Designing a nanobody against a DUF5615 protein

A glutamine stands among leucines and alanines on a mostly helical face of the target, a DUF5615 domain-containing protein from Betaproteobacteria. The structures and outcomes described here are computed predictions that have not been checked by experiment.

The target sequence is: MTYKFLIDECLWPGLVRLARDAGYPESTCVRDRGWSGTPDYRLIRHALAEDFTLVTHNAVDFRGPLGGPLGGLHTKEPIHAGLVCLVCLVSDLPMTPARQLDLFGLALQELATLPDLINQALEVIEDAAGGVTIERYAIPQ

The starting nanobody, of 115 residues, is: QLQLVESGGGLVQAGGSMRLSCAASRNIILIDVGWHRQAPGKQRELVAKIFLSRITYADSVKGRFTISRDNTKNTVYLQMNSLKVEDTAVYYCAAGYISESEYYWGQGTQVTVSS

Modelled complex:
């Protein structure tokens, strides 16, 4: 199985080009599909219908609060193509397109070592000191 | 394996310019690529590196050197302007995955800046 990424509305659509250049030509974004403004509970249905791996920086809606029990939309599905979360804790400032590219690039490096992301979440977390960690876990557990 | 071949070195007068190329044997879009140099009697030092949008320069070359890449050619460039005699060194291209601790190195290209 090869990845098909769906870049969420909260992220820069230019991430689609990085995904395609990295070898995932069926990747797209919410805006290009005409799904702008779609509530998250309906967006996940689009992702399920076409086996998209969703990429977002709003992880709370999909896996619940940091450090809390797993929750959110992906926990309600028996089978899904996975969730990629880009988390930046460096400051309160919005994540720039350049930073999004860097974090997504790190996610793509890690994902290339895996056969798929079925029923898993992968989180790329830039902490306040600028260090980056990558966490992967089952969802639902 | 990733193979790296440097080219473009040679002799240049101080104040002059030179462009180095590093050709990779495979796609480098998600690879951390950089230039290091080693002057006679000194340790190898980082000159510049590039990963996607992130670019880092050594303080000694900022404003004079520019790193860039062409992903369609799997090639990284180092444009060196306002060259100084102290820039004389063997320049090495180095590349690796950020998740790995070890880098692949080219054979090096000599840059000689004459006064």
């Amino acid at each position: 199985m090869t990845y098909k990424f769906l870049i969420d509305e909260c992220l820069w659509p230019g991430l689609v080009r990085l995904a395609r250049d990295a070898g995932y030509p069926e990747s797209t974004c919410v805006r290009d599909r005409g799904w702008s403004g779609t509530p998250d509970y309906r967006l996940i249905r689009h992702a399920l219908a076409e086996d998209f791996t969703l990429v977002t920086h709003n992880a709370v809606d999909f896996r619940g609060p940091l450090g809390g029990p797993l929750g959110g939309l992906h926990t309600k599905e028996p089978i899904h193509a996975g969730l990629v979360c880009l988390v930046c804790l460096v400051s309160d400032l919005p994540m720039t397109p350049a930073r999004q590219l860097d974090l997504f690039g790190l996610a793509l490096q890690e994902l290339a070592t895996l056969p798929d992301l079925i029923n898993q979440a992968l989180e790329v977390i830039e902490d306040a000191a600028g260090g980056v960690t990558i966490e992967r876990y089952a969802i639902p557990q | 394996q990733l193979q790296l071949v440097e080219s473009g070195g040679g002799l240049v007068q101080a104040g002059g310019s030179m462009r180095l190329s590093c050709a990779a044997s495979r796609n480098i879009i998600l690879i951390d690529v950089g230039w290091h140099r080693q002057a006679p009697g000194k340790q190898r030092e980082l000159v510049a590196k590039i990963f996607l949008s992130r670019i880092t320069y050594a303080d000694s070359v900022k404003g004079r050197f520019t790193i860039s890449r062409d992903n369609t050619k799997n090639t990284v460039y180092l444009q060196m302007n306002s060259l100084k005699v102290e820039d004389t060194a063997v320049y090495y291209c180095a590349a690796g995955y950020i998740s790995e601790s070890e880098y692949y190195w080219g054979q090096g290209t000599q840059v000689t800046v004459s006064s």

Numbering runs sequentially along each chain, without an antibody scheme. Each design mutates the binder loops (CDRs) of the best design so far and is compared with it.

Q: The starting binder has no reliable pose, so the contacts of its CDR3 residue Ile98 are unknown. What's the likely effect of I98Y?

A: Likely no real change. The pose remains uncertain, and Ile98 stays.

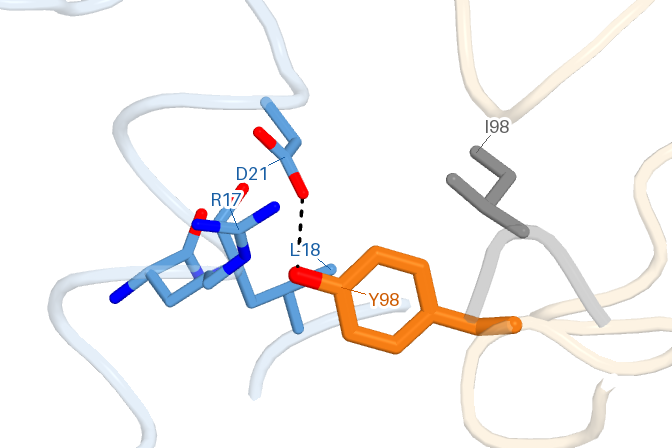
I98Y is shown with the old binder laid onto the new pose, the old side chain gray, the new one orange, and target Arg17, Leu18 and Asp21 blue. Dashes in these pictures mark polar contacts in a single prediction; the text follows the consensus of the predictions, so the two can differ.

Q: Binder Asn27, in CDR1, has no known partner either. I only have budget for designs predicted to improve binding. Does N27T qualify?

A: It doesn't; predicted binding goes down. No dependable contacts explain why, and Asn27 stays.

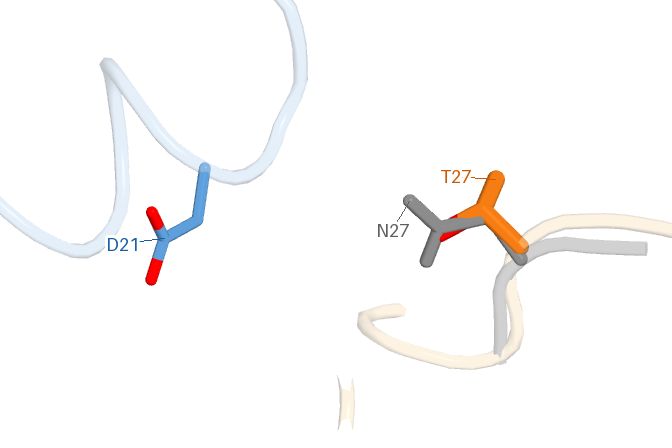
N27T is shown with target Asp21.

Q: Binder Ser53 and Arg54, in CDR2, cannot be placed on the target with confidence. Is S53R+R54Y harmful or helpful?

A: Harmful, the prediction suggests. The pose is still unresolved, neither mutation can be blamed alone, and both are dropped.

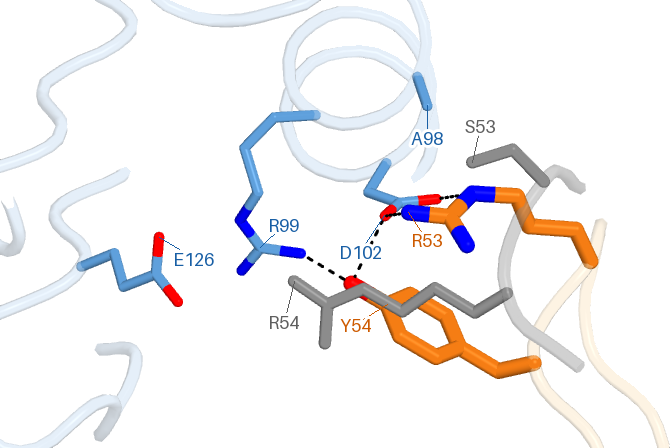
S53R+R54Y is shown with target Ala98, Arg99, Asp102 and Glu126.

Q: Binder Leu30 is a hydrophobic CDR1 residue with no established contacts. What's the likely effect of L30S?

A: Likely a loss in binding. No trustworthy pose emerges, but small, polar serine may offer too little nonpolar surface. Leu30 stays.

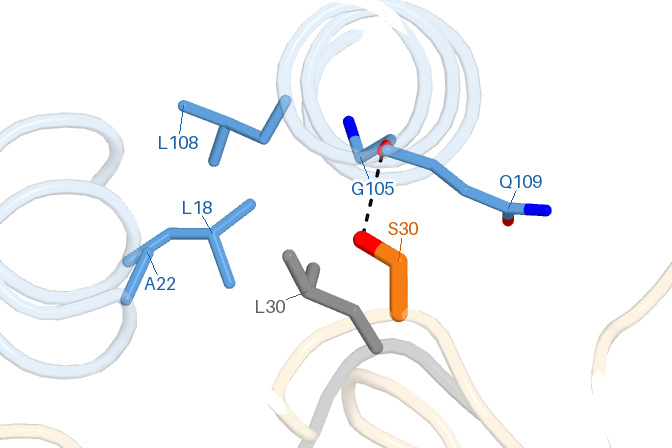
L30S is shown with target Leu18, Ala22, Gly105, Leu108 and Gln109.

Q: L30H replaces the same leucine with a polar ring. Does it qualify for my budget?

A: It doesn't; modelled binding falls, and the pose stays unsettled. Together with the serine result, this suggests that the position prefers a nonpolar side chain. Histidine is dropped.

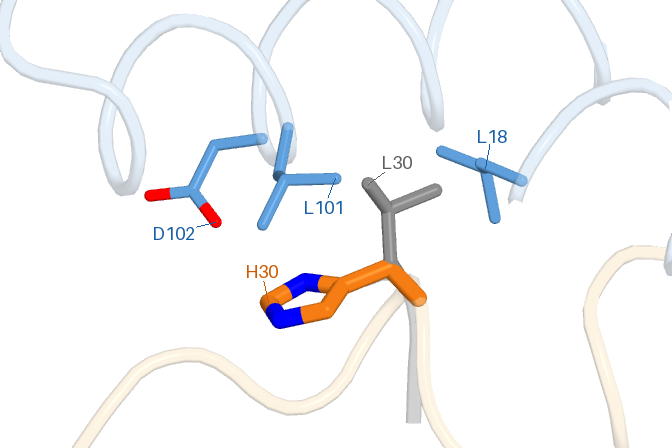
L30H is shown with target Leu18, Leu101 and Asp102, the old binder laid onto the new pose.

Q: Binder Glu100, in CDR3, is negatively charged and has no assignable contacts. Is the charge reversal E100R harmful or helpful?

A: Helpful, according to the prediction. The binder now takes a definite pose, with Arg100 resting against target Thr113. Removing a negative charge may suit a helix that carries target Glu110, although arginine forms no salt bridge. E100R is carried forward.

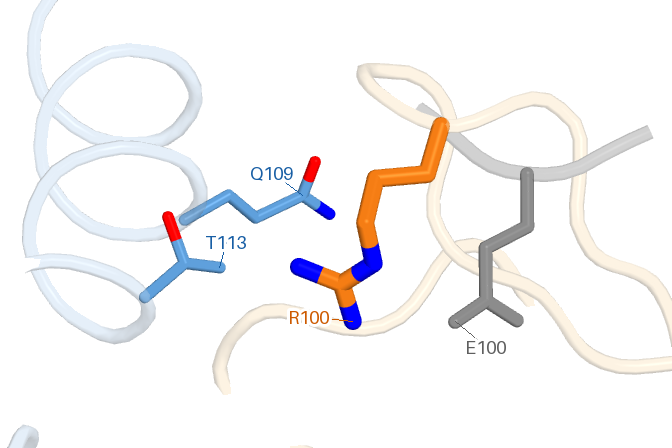
E100R is shown with target Gln109 and Thr113.

Q: Binder Phe51, in CDR2, lies against target Gly105 and Leu106. What's the likely effect of F51W?

A: Likely no real change. Tryptophan keeps those contacts and reaches target Gln109. However, binder Ile29 loses touch with target Leu18, and binder Ser53 loses its packing and hydrogen bond with target Ala98. The larger ring seems to trade some contacts for others, and Phe51 stays.

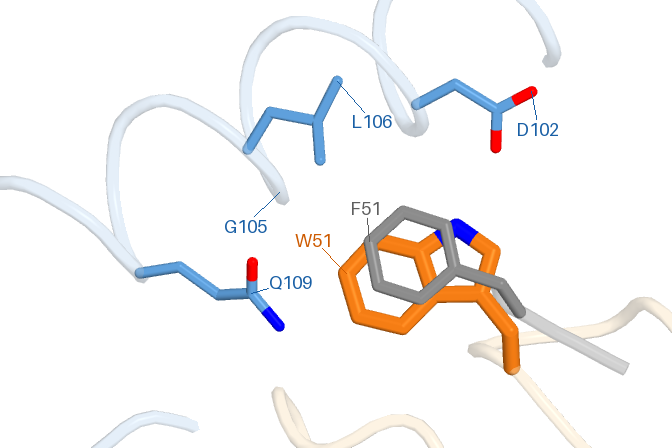
F51W is shown with target Asp102, Gly105, Leu106 and Gln109.

Q: Binder Leu30 touches target Ala22, Gly105 and Leu108, and its backbone hydrogen-bonds to Gln109. Does L30I earn a place in my budget?

A: It does; predicted binding goes up. Isoleucine keeps the hydrogen bond and sits against target Leu108 and Gln109, while binder Asn27 gains a hydrogen bond to the backbone of target Asp21. Still nonpolar but branched nearer the backbone, isoleucine may seat CDR1 better. L30I is kept.

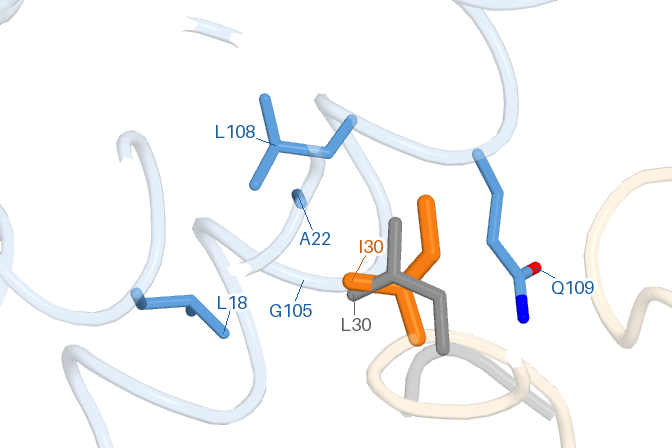
L30I is shown with target Leu18, Ala22, Gly105, Leu108 and Gln109.

Q: Binder Phe51 covers target Gly105 and Leu106, while binder Tyr97, in CDR3, leans on target Gln109. Is F51T+Y97L harmful or helpful?

A: Very harmful, apparently, and the computed pose is no longer reliable. Flat rings probably cover the helix better than these smaller side chains, but the two effects cannot be separated here. Neither mutation is kept.

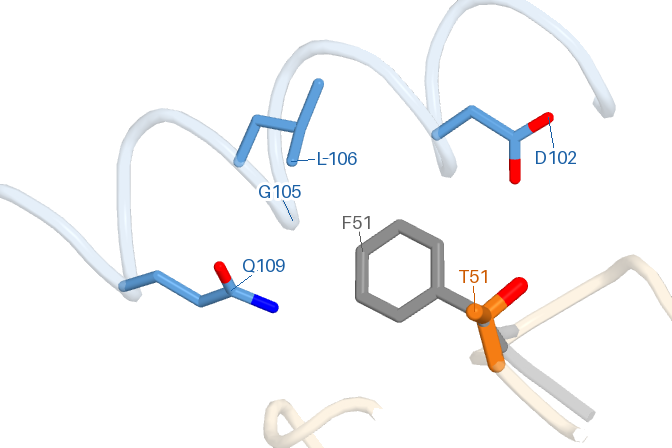
F51T is shown with target Asp102, Gly105, Leu106 and Gln109.

Q: What's the likely effect of F51S alone, which replaces the ring over target Gly105 and Leu106?

A: Likely a large loss in binding, with no settled pose. Glycine has no side chain and leaves a shallow hollow on a helix, which phenylalanine or tryptophan can presumably fill and serine cannot. Phe51 stays.

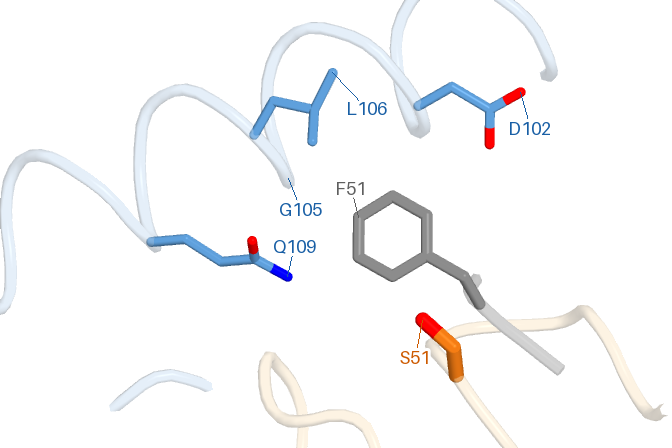
F51S is shown with target Asp102, Gly105, Leu106 and Gln109.

Q: In CDR3, the backbone of binder Ser99 hydrogen-bonds to target Gln109. Binder Arg100 now bonds to that glutamine's backbone and touches target Thr113. Does S99T+R100L qualify for my budget?

A: It qualifies; computed binding rises. Thr99 keeps its backbone bond, Leu100 retains only the Thr113 contact, and binder Tyr97 now reaches target Ala112. A positive charge at position 100 thus seems unnecessary. Closer nonpolar packing may explain the gain, though neither mutation can claim it alone. Both are carried forward.

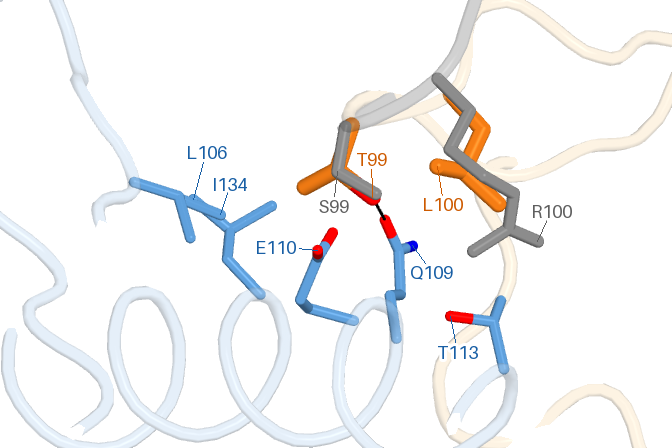
S99T+R100L is shown with target Leu106, Gln109, Glu110, Thr113 and Ile134.

Q: Binder Leu52, in CDR2, meets target Leu18. Is L52N harmful or helpful?

A: Strongly harmful in the prediction, which no longer places the binder with confidence. Asparagine is similar in size to leucine, so the likely trouble is a polar amide facing a hydrophobic patch. Leu52 stays.

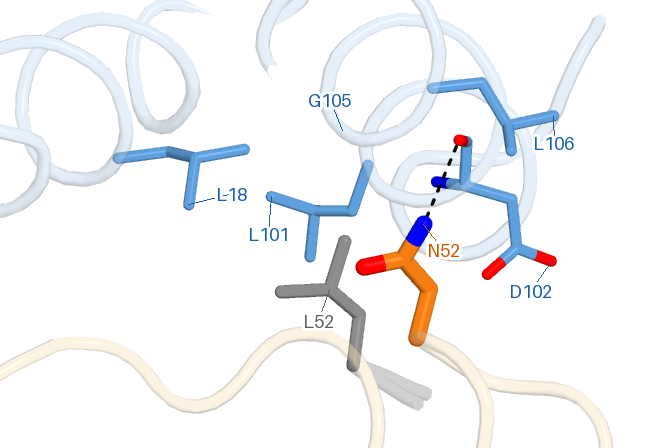
L52N is shown with target Leu18, Leu101, Asp102, Gly105 and Leu106.

Q: Binder Ile31, in CDR1, only grazes target Gln109. What's the likely effect of I31F?

A: Likely a gain in binding. Phenylalanine's contact with Gln109 is just as faint, so it does not explain the result. Binder Phe51 gains a contact with target Asp102, which may reflect an indirect shift of the loops. I31F is kept.

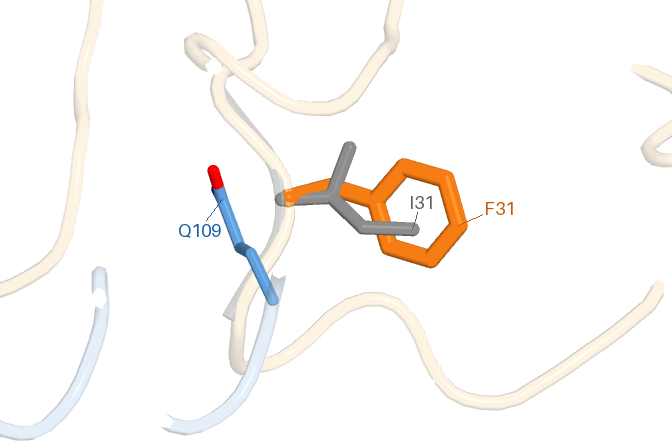
I31F is shown with target Gln109.

Q: Binder Tyr97 lies across target Gln109 and Ala112. Is Y97D worth a share of my budget?

A: It isn't; predicted binding drops sharply. Aspartate makes no lasting contact, and binder Phe51, Leu52 and Ser53 lose their packing against target Asp102, Leu101 and Ala98, respectively. The ring probably braces the wider interface in a way a short, charged side chain cannot. Tyr97 stays.

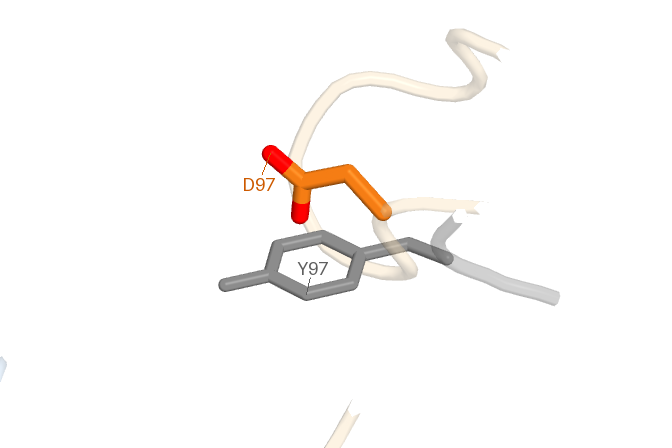
Y97D is shown with the old binder laid onto the new pose and no target residues drawn.

Q: In the best design so far, Phe51 touches target Asp102, Gly105, Leu106 and Gln109. Is F51S harmful or helpful in this setting?

A: Very harmful again, by prediction, and the pose becomes uncertain. The gains elsewhere apparently cannot make up for the missing ring, so Phe51 stays.

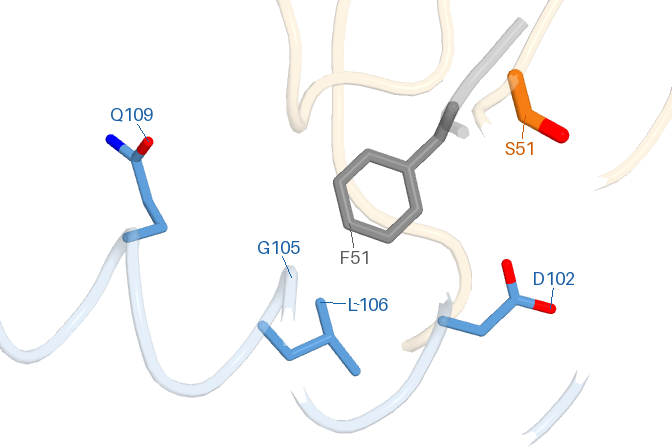
F51S is shown in this design with target Asp102, Gly105, Leu106 and Gln109.

The best design overall carries L30I+I31F+S99T+E100L. It has a confidently modelled interface and is predicted to bind far better than the start.

Its sequence is: QLQLVESGGGLVQAGGSMRLSCAASRNIIIFDVGWHRQAPGKQRELVAKIFLSRITYADSVKGRFTISRDNTKNTVYLQMNSLKVEDTAVYYCAAGYITLSEYYWGQGTQVTVSS

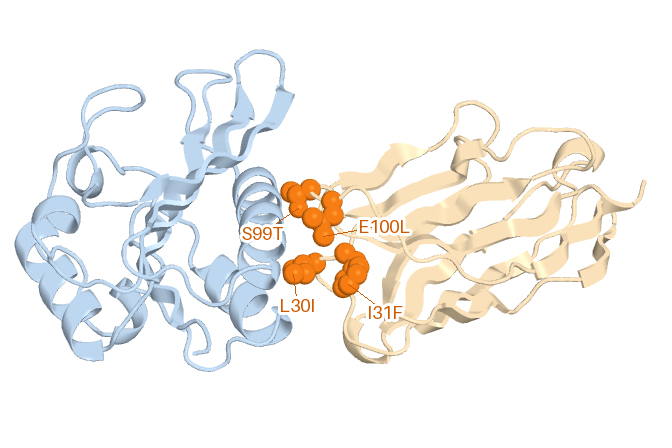
The whole final complex is shown with the target pale blue, the binder pale orange, and side chains that differ from the start as orange spheres.

The predictions favor a binder that covers the helix around target Gly105 and Gln109 with nonpolar side chains, while the backbone of CDR1 and CDR3 hydrogen-bonds to that glutamine. On the binder, they favor an aromatic ring at 51, where phenylalanine suffices, leucine at 52 against target Leu18 and Leu101, and tyrosine at 97 over target Gln109 and Ala112. They also prefer isoleucine at 30, phenylalanine at 31, and threonine at 99 paired with leucine at 100.

Polar contacts complete the modelled interface, though their separate worth is less certain. Binder Asn27 bonds to the backbone of target Asp21, binder Ser53 bonds to target Ala98 and Asp102, and binder Arg54 forms salt bridges with target Asp102 and Glu126. The predictions favor keeping these, and avoiding polar side chains at binder positions 30 and 52, small ones at 51, and acidic ones at 97 and 100.